# Designing a minibinder for a DUF1833 protein

The target is a DUF1833 domain-containing protein from Pseudomonadota, possibly a single domain of it.

Target sequence: MSQSIQYQVEDGIASLLTGISGLNVYTTNRIGKRLFPYVTIQASISSQVLGNYSGVYDLSIEVNYSNTAVKISQEAFDQEYCEIFEAFYSESPTLASKIDAQISPPAVIYMAQITGQNPTIRTPARAWQRGLTIRVMASPVQSPEAAAHVAALQFNDHRNSQYIGAI

Starting binder sequence: MTLEELQKEVKELKKKGIKSEKDKDKLIKIFYEARKIRRENPNKSEYDKELQEIFDGVMYLSKEIEENDN

All structures and binding changes described here are computed predictions, not experimental observations.

## M59L

M59, in the binder's third helix, rests against the target's V49, D58, M111, R135 and M137. Does M59L give the target a stronger partner than the template, meaning the best design so far, here the starting one?

Yes, a stronger partner is predicted, and this candidate becomes the template. The binder shifts, and L59 keeps those neighbors except V49. Leucine, branched and less flexible, may fill this partly hydrophobic site with less ordering cost.

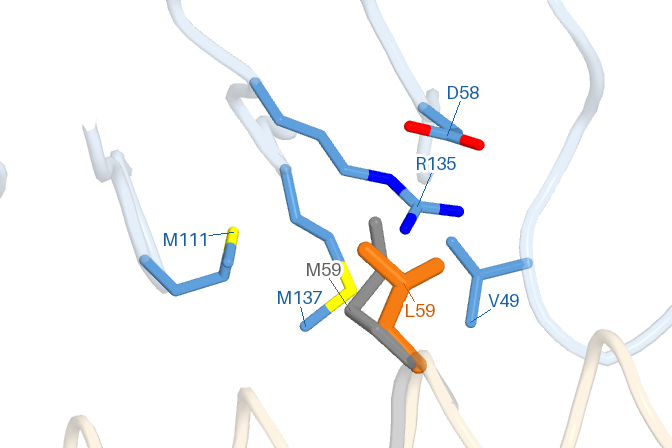
M59L beside target V49, D58, M111, R135 and M137, with the old binder overlaid on the new pose, the old side chain gray, the new orange and target residues blue. The close-ups each come from a single predicted structure, whose polar contacts are dashed; only those that persist from model to model count as bonds in the text.

## R38H, P42Q and N43T

The binder's R38, in helix 2, forms a salt bridge with target D100, contacts V108 and hydrogen-bonds to the I109 backbone. In the following loop, P42 has no lasting contact and N43 grazes target S97. Do R38H, P42Q and N43T compromise binding?

No, the candidate is predicted to match the template, which stays. In a shifted pose, H38 leans on target Y110, Q42 brushes V108 and T43 is free. The salt bridge seems dispensable, unless other changes offset its loss.

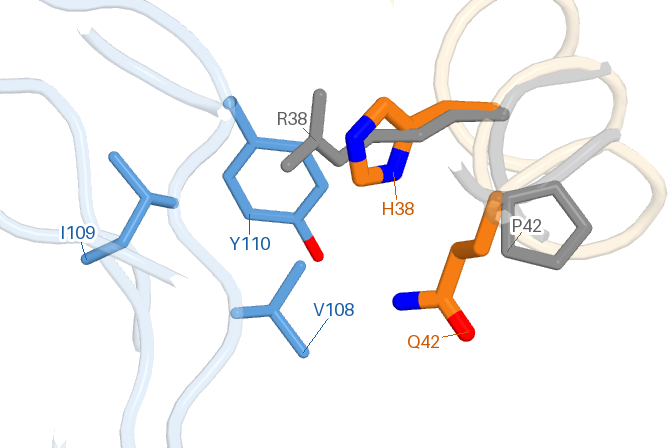
R38H and P42Q with target V108, I109 and Y110, the old binder overlaid on the new pose.

## R35D

R35, in binder helix 2, lies against target Y110 and hydrogen-bonds to it. Were the binder to carry R35D, how would it fare?

Likely better than the template, so R35D is carried forward. D35 keeps both interactions. The pose shifts, bringing binder F31 onto Y110, while binder R38 loses its salt bridge. A shorter polar side chain may let the helix settle more snugly.

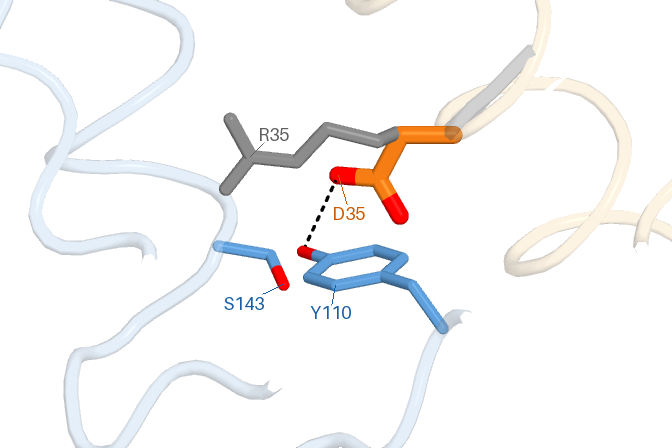
R35D with target Y110 and S143, the old binder overlaid on the new pose.

## V58L

The binder's V58, in helix 3, touches L50 in a target loop. Does V58L make a stronger partner?

No, it is predicted to be weaker, and the template stays. L58 has no lasting target contact, the pose moves, and binder L59 leaves target M111. The larger side chain probably fits poorly here.

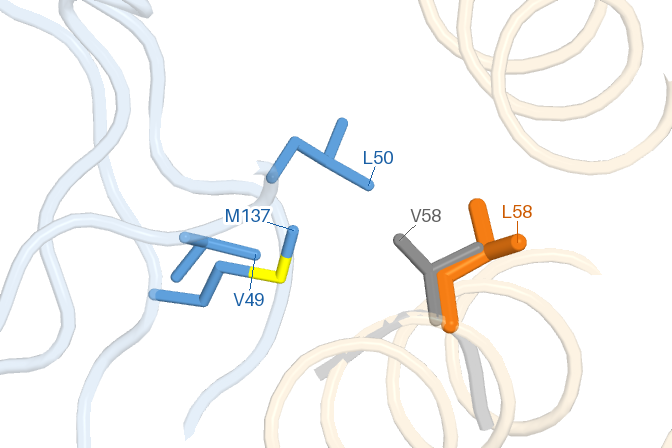
V58L with target V49, L50 and M137.

## D48E and S62G

In binder helix 3, D48 hydrogen-bonds to target S97 and to the side chain and backbone of T94. S62 touches target V49 and bonds to the L50 backbone. Do D48E and S62G compromise binding?

Yes, severely in the prediction, so neither is kept. E48 preserves the hydrogen bonds and also reaches target P93, while G62 loses contact. Glycine may destabilize the helix, or the longer glutamate may be strained, but the effects cannot be separated.

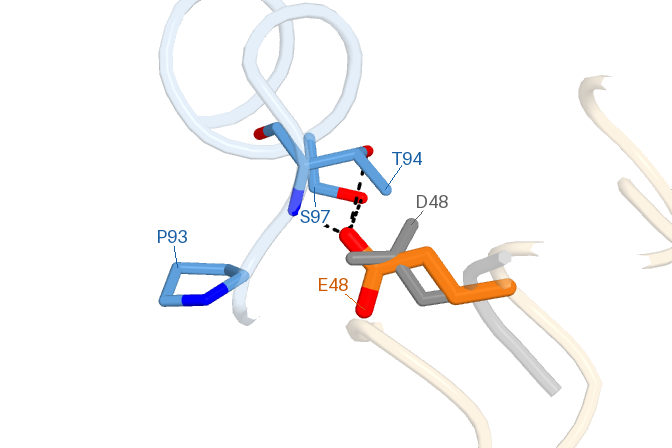
D48E with target P93, T94 and S97.

## D35L

The binder's D35 rests on target Y110 and hydrogen-bonds to it. How would a binder carrying D35L fare?

Likely far worse than the template, which stays. L35 touches target V56 and Y110 but cannot supply the hydrogen bond, and binder F31 loses Y110 and M137. Since arginine and aspartate both make that bond, this position appears to need a polar group.

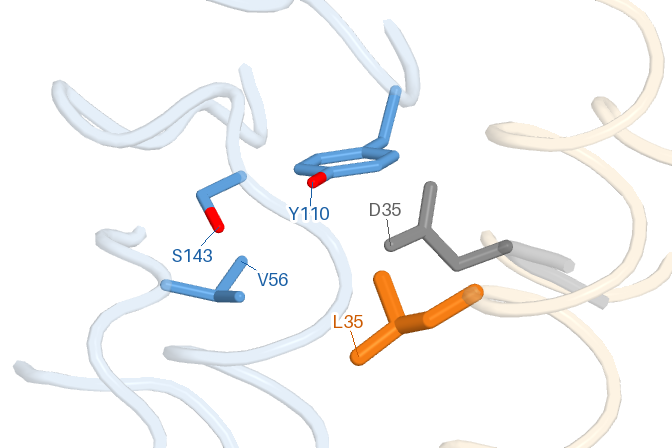
D35L with target V56, Y110 and S143.

## E66Q

E66, late in binder helix 3, only grazes target S47. Does E66Q give the target a stronger partner?

No, the prediction is for an equivalent one, and the template is unchanged. Q66 hydrogen-bonds to target S47 and the Q48 backbone. Such bonds at the interface's edge may do little more than replace bonds to water.

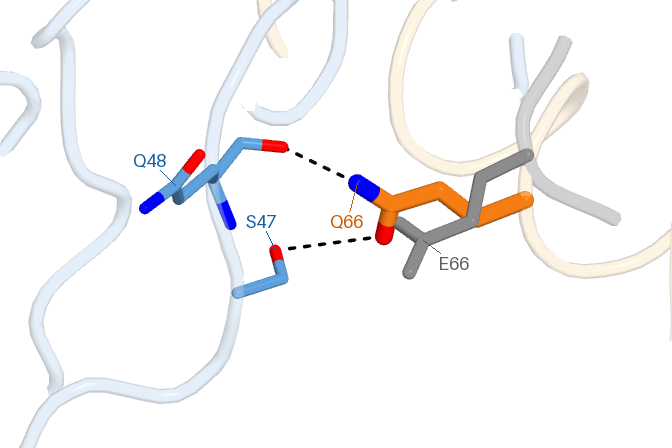
E66Q with target S47 and Q48.

## K24R, R39L and D48S

The binder's K24 and R39, in helix 2, have no lasting target contacts, while D48 bonds to target T94 and S97. Do K24R, R39L and D48S compromise binding?

Yes, predicted binding falls, and the candidate is dropped. R24 stays free, L39 brushes target P144, and S48 touches T94 without the hydrogen bonds. Binder Q52 also loses its bond to T94. These lost bonds are a plausible cause, though D48S is not tested alone.

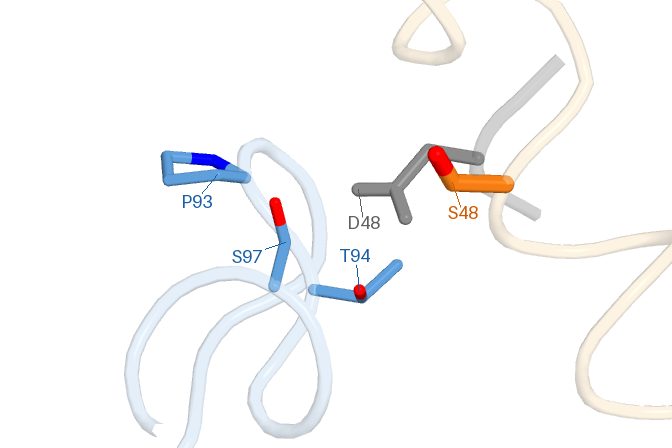
D48S with target P93, T94 and S97.

## E21S

E21, early in binder helix 2, makes no persistent contact with the target. Were it replaced by serine, how would the binder fare?

Likely on par with the template, which is retained. S21 makes no such contact either, so the target probably senses little difference.

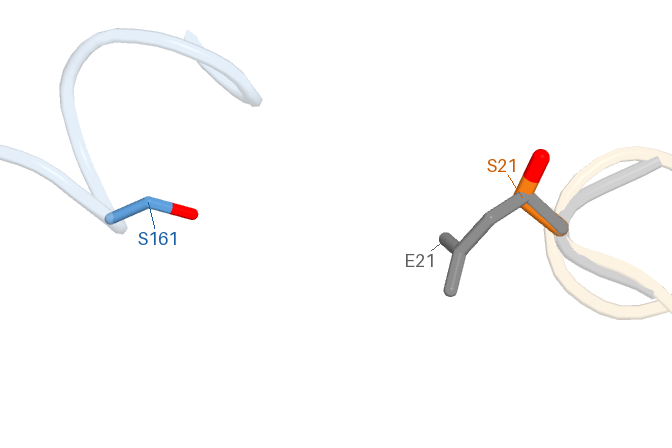
E21S with target S161.

## K24W and V58Y

The binder's K24 is clear of the target, and its V58 touches target L50. Do K24W and V58Y make a stronger partner?

No, a far weaker one is predicted, and both are discarded. The model finds no reliable binding arrangement, so new contacts cannot be read. Crowding at 58 would agree with the V58L result, but the tryptophan could also be responsible.

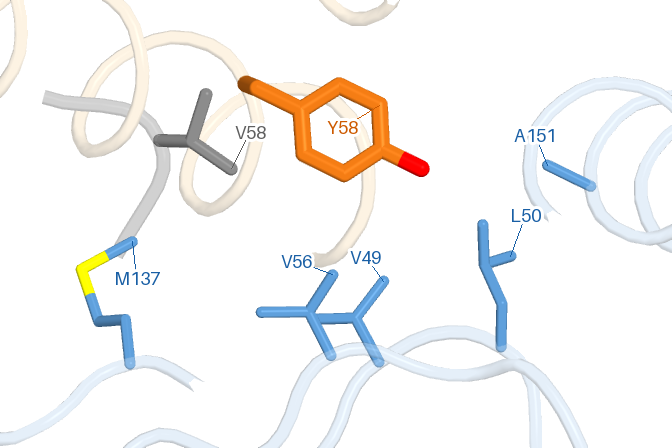
V58Y with target V49, L50, V56, M137 and A151.

## Y32E, F55L and E66K

Binder Y32, in helix 2, skims target A147. In helix 3, F55 lies against target Y110 and M137, and E66 grazes S47. Do Y32E, F55L and E66K compromise binding?

Yes, the predicted loss is large, and the template stays. E32 meets target A151, L55 keeps the same partners, and K66 is free. The pose shifts, pulling binder F31 off Y110 and M137. Losing aromatic bulk may loosen the hydrophobic center, though no substitution can be singled out.

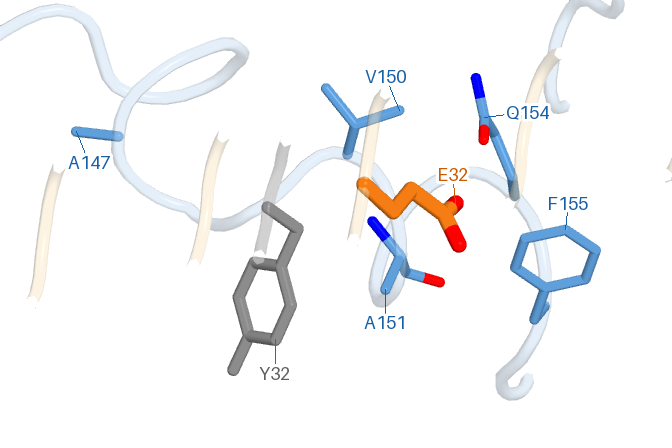
Y32E with target A147, V150, A151, Q154 and F155.

## L27Y

L27, in binder helix 2, sits against target L50. How would the binder fare with L27Y?

Likely worse than the template, so leucine stays. Y27 keeps L50 and hydrogen-bonds to the target's V49 backbone, but binder V58 and S62 both lose their hold on L50. The ring may displace packing worth more than the new bond.

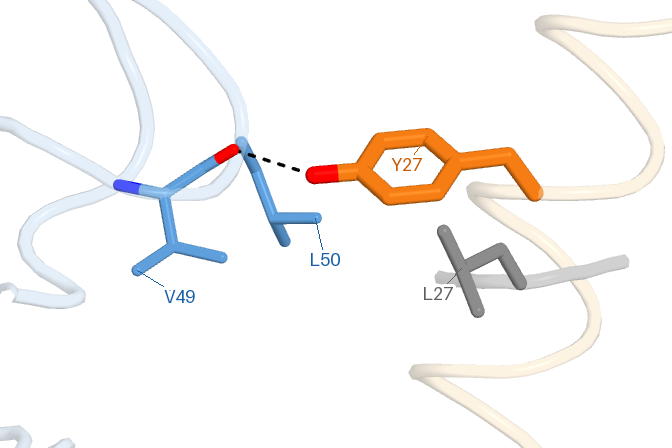
L27Y with target V49 and L50.

## Q52Y, K63D and E66K

In binder helix 3, Q52 contacts target T94 and M111, bonding to T94 and the A112 backbone. K63 bonds to target S47 and pairs with D58, but lies near the positive R135. E66 grazes S47. Do Q52Y, K63D and E66K give the target a stronger partner?

Yes, in the prediction they do, and all enter the template. Y52 keeps the packing and backbone bond, and trades the T94 bond for one to target Q113. D63 forms a salt bridge with R135, though it now sits near the negative D58. K66 bonds to S47 and the Q48 backbone. Glutamine makes those same bonds without predicted benefit, which hints at the broad ring or the charge swap, but neither is isolated.

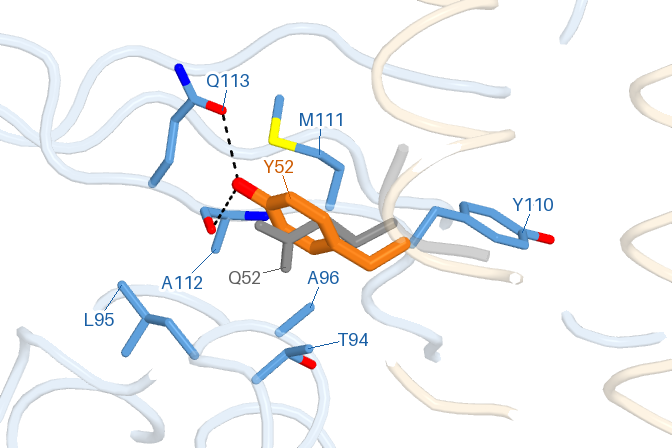
Q52Y with target T94, L95, A96, Y110, M111, A112 and Q113.

## L59F

The binder's L59 now nestles among target V49, D58, M111, R135 and M137. Does L59F compromise binding?

Yes, the model predicts weaker binding, and leucine is kept. F59 adds target V136 to those neighbors, but binder Y32 loses A147 and binder R39 loses its packing against Q142. The ring may be too bulky for a site where leucine also outperforms methionine.

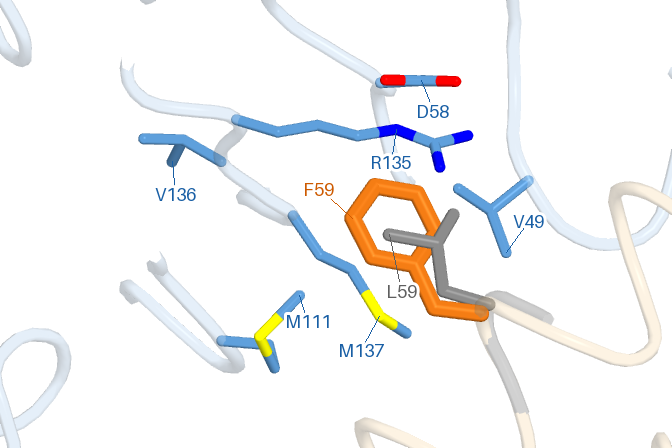
L59F with target V49, D58, M111, R135, V136 and M137.

## S62A

Binder S62 touches target V49 and hydrogen-bonds to the L50 backbone. Were the binder to carry S62A, how would it fare?

Likely level with the template, which stays. A62 keeps V49 but gives up the bond, and binder K66 loosens from target S47 and Q48. The hydroxyl seems optional, perhaps because alanine compensates by favoring the helix.

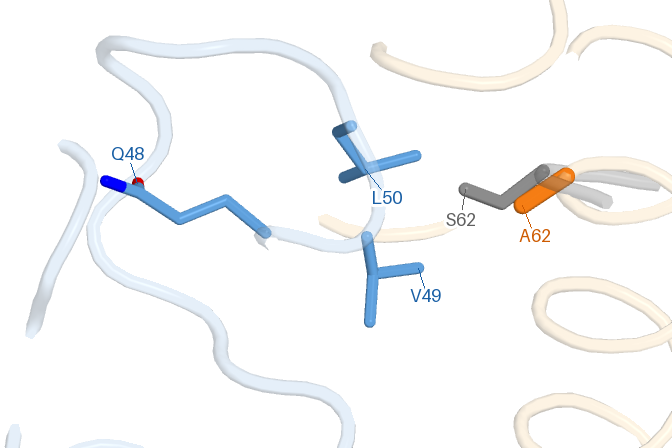
S62A with target Q48, V49 and L50.

## D48P

The binder's D48 hydrogen-bonds to target T94 and S97. Does D48P make a stronger partner?

No, it is predicted to be far weaker and is not adopted. P48 has no lasting target contact, and the pose shifts. Proline removes the bonding carboxylate and may also distort helix 3, so either could explain the loss.

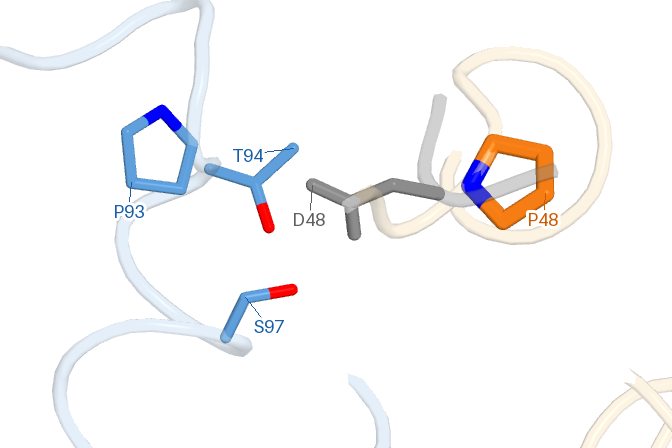
D48P with target P93, T94 and S97.

## K15E and D56Q

K15, in binder helix 1, is away from the target, while D56, in helix 3, just reaches target M111 and Q113. Do K15E and D56Q compromise binding?

No, they are a predicted improvement, and both join the template. E15 stays free, while Q56 lies against M111 and hydrogen-bonds to Q113. Binder Y60 also bonds to Q113, and binder I28 meets target H149. The longer, neutral glutamine plausibly suits this strand better, though an indirect effect of K15E remains possible.

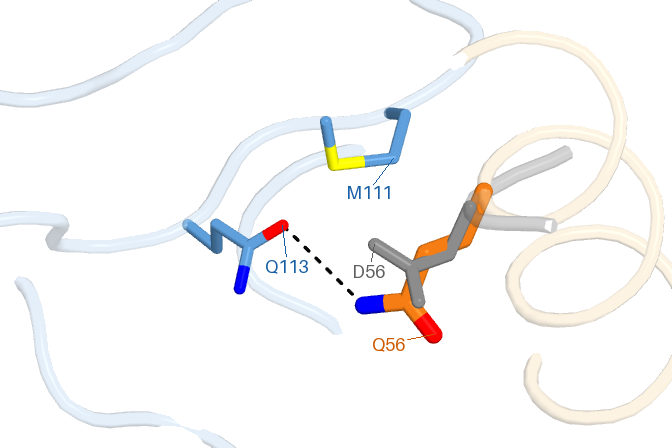
D56Q with target M111 and Q113.

## R39N, Y52Q and K66Y

Binder R39 hydrogen-bonds to target Q142. Y52 covers target T94, A96 and M111 and bonds to the A112 backbone, while K66 bonds to target S47 and Q48. How would the binder fare with R39N, Y52Q and K66Y?

Likely worse than the template, which stands. N39 keeps the Q142 bond, Q52 loses A96, and Y66 makes no lasting contact. Binder helix 2 also loses packing against target H149, V150 and L153. The result is consistent with a useful tyrosine at 52, without proving it.

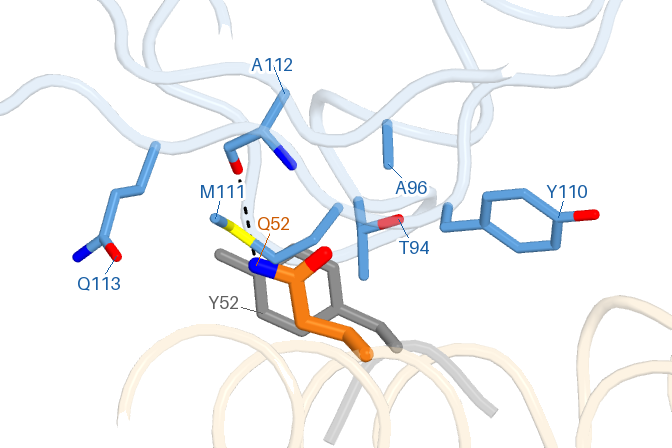
Y52Q with target T94, A96, Y110, M111, A112 and Q113.

## The resulting design

The best design carries K15E, R35D, Q52Y, D56Q, L59 in place of M59, K63D and E66K. It is predicted to bind far better than the starting binder, with a confidently modelled interface.

Final binder sequence: MTLEELQKEVKELKEKGIKSEKDKDKLIKIFYEADKIRRENPNKSEYDKELYEIFQGVLYLSDEIKENDN

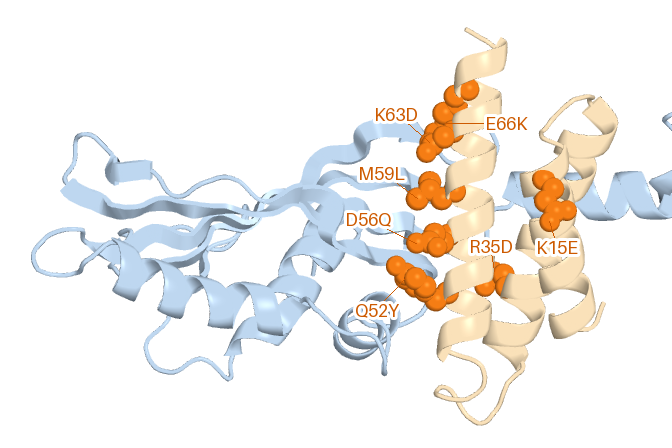
The final complex, with the target pale blue, the binder pale orange and side chains that differ from the start as orange spheres.

## What this target wants

The predictions favor a closely fitted hydrophobic center on binder helices 2 and 3. L27 and V58 meet target L50, F31 and F55 cover Y110 and M137, and L59 sits by M111 and M137. Leucine is the best residue tried at 59, and larger side chains at 27, 58 or 59 lower predicted binding.

Around that center, the predictions favor short acidic residues on the binder: D35 for target Y110, and D48 for T94 and S97. Binder Y52 and Q56 along the target's M111 to Q113 strand, and D63 facing R135, also look useful, though each arrives with other substitutions. Binder position 21 tolerates serine, 62 alanine and 66 glutamine.

The changes to avoid are leucine at 35, proline at 48 and extra bulk in the center, with less certain warnings against glycine at 62 and removing the rings at 32 and 55. An added contact does not reliably improve predicted binding, especially when neighboring residues lose theirs.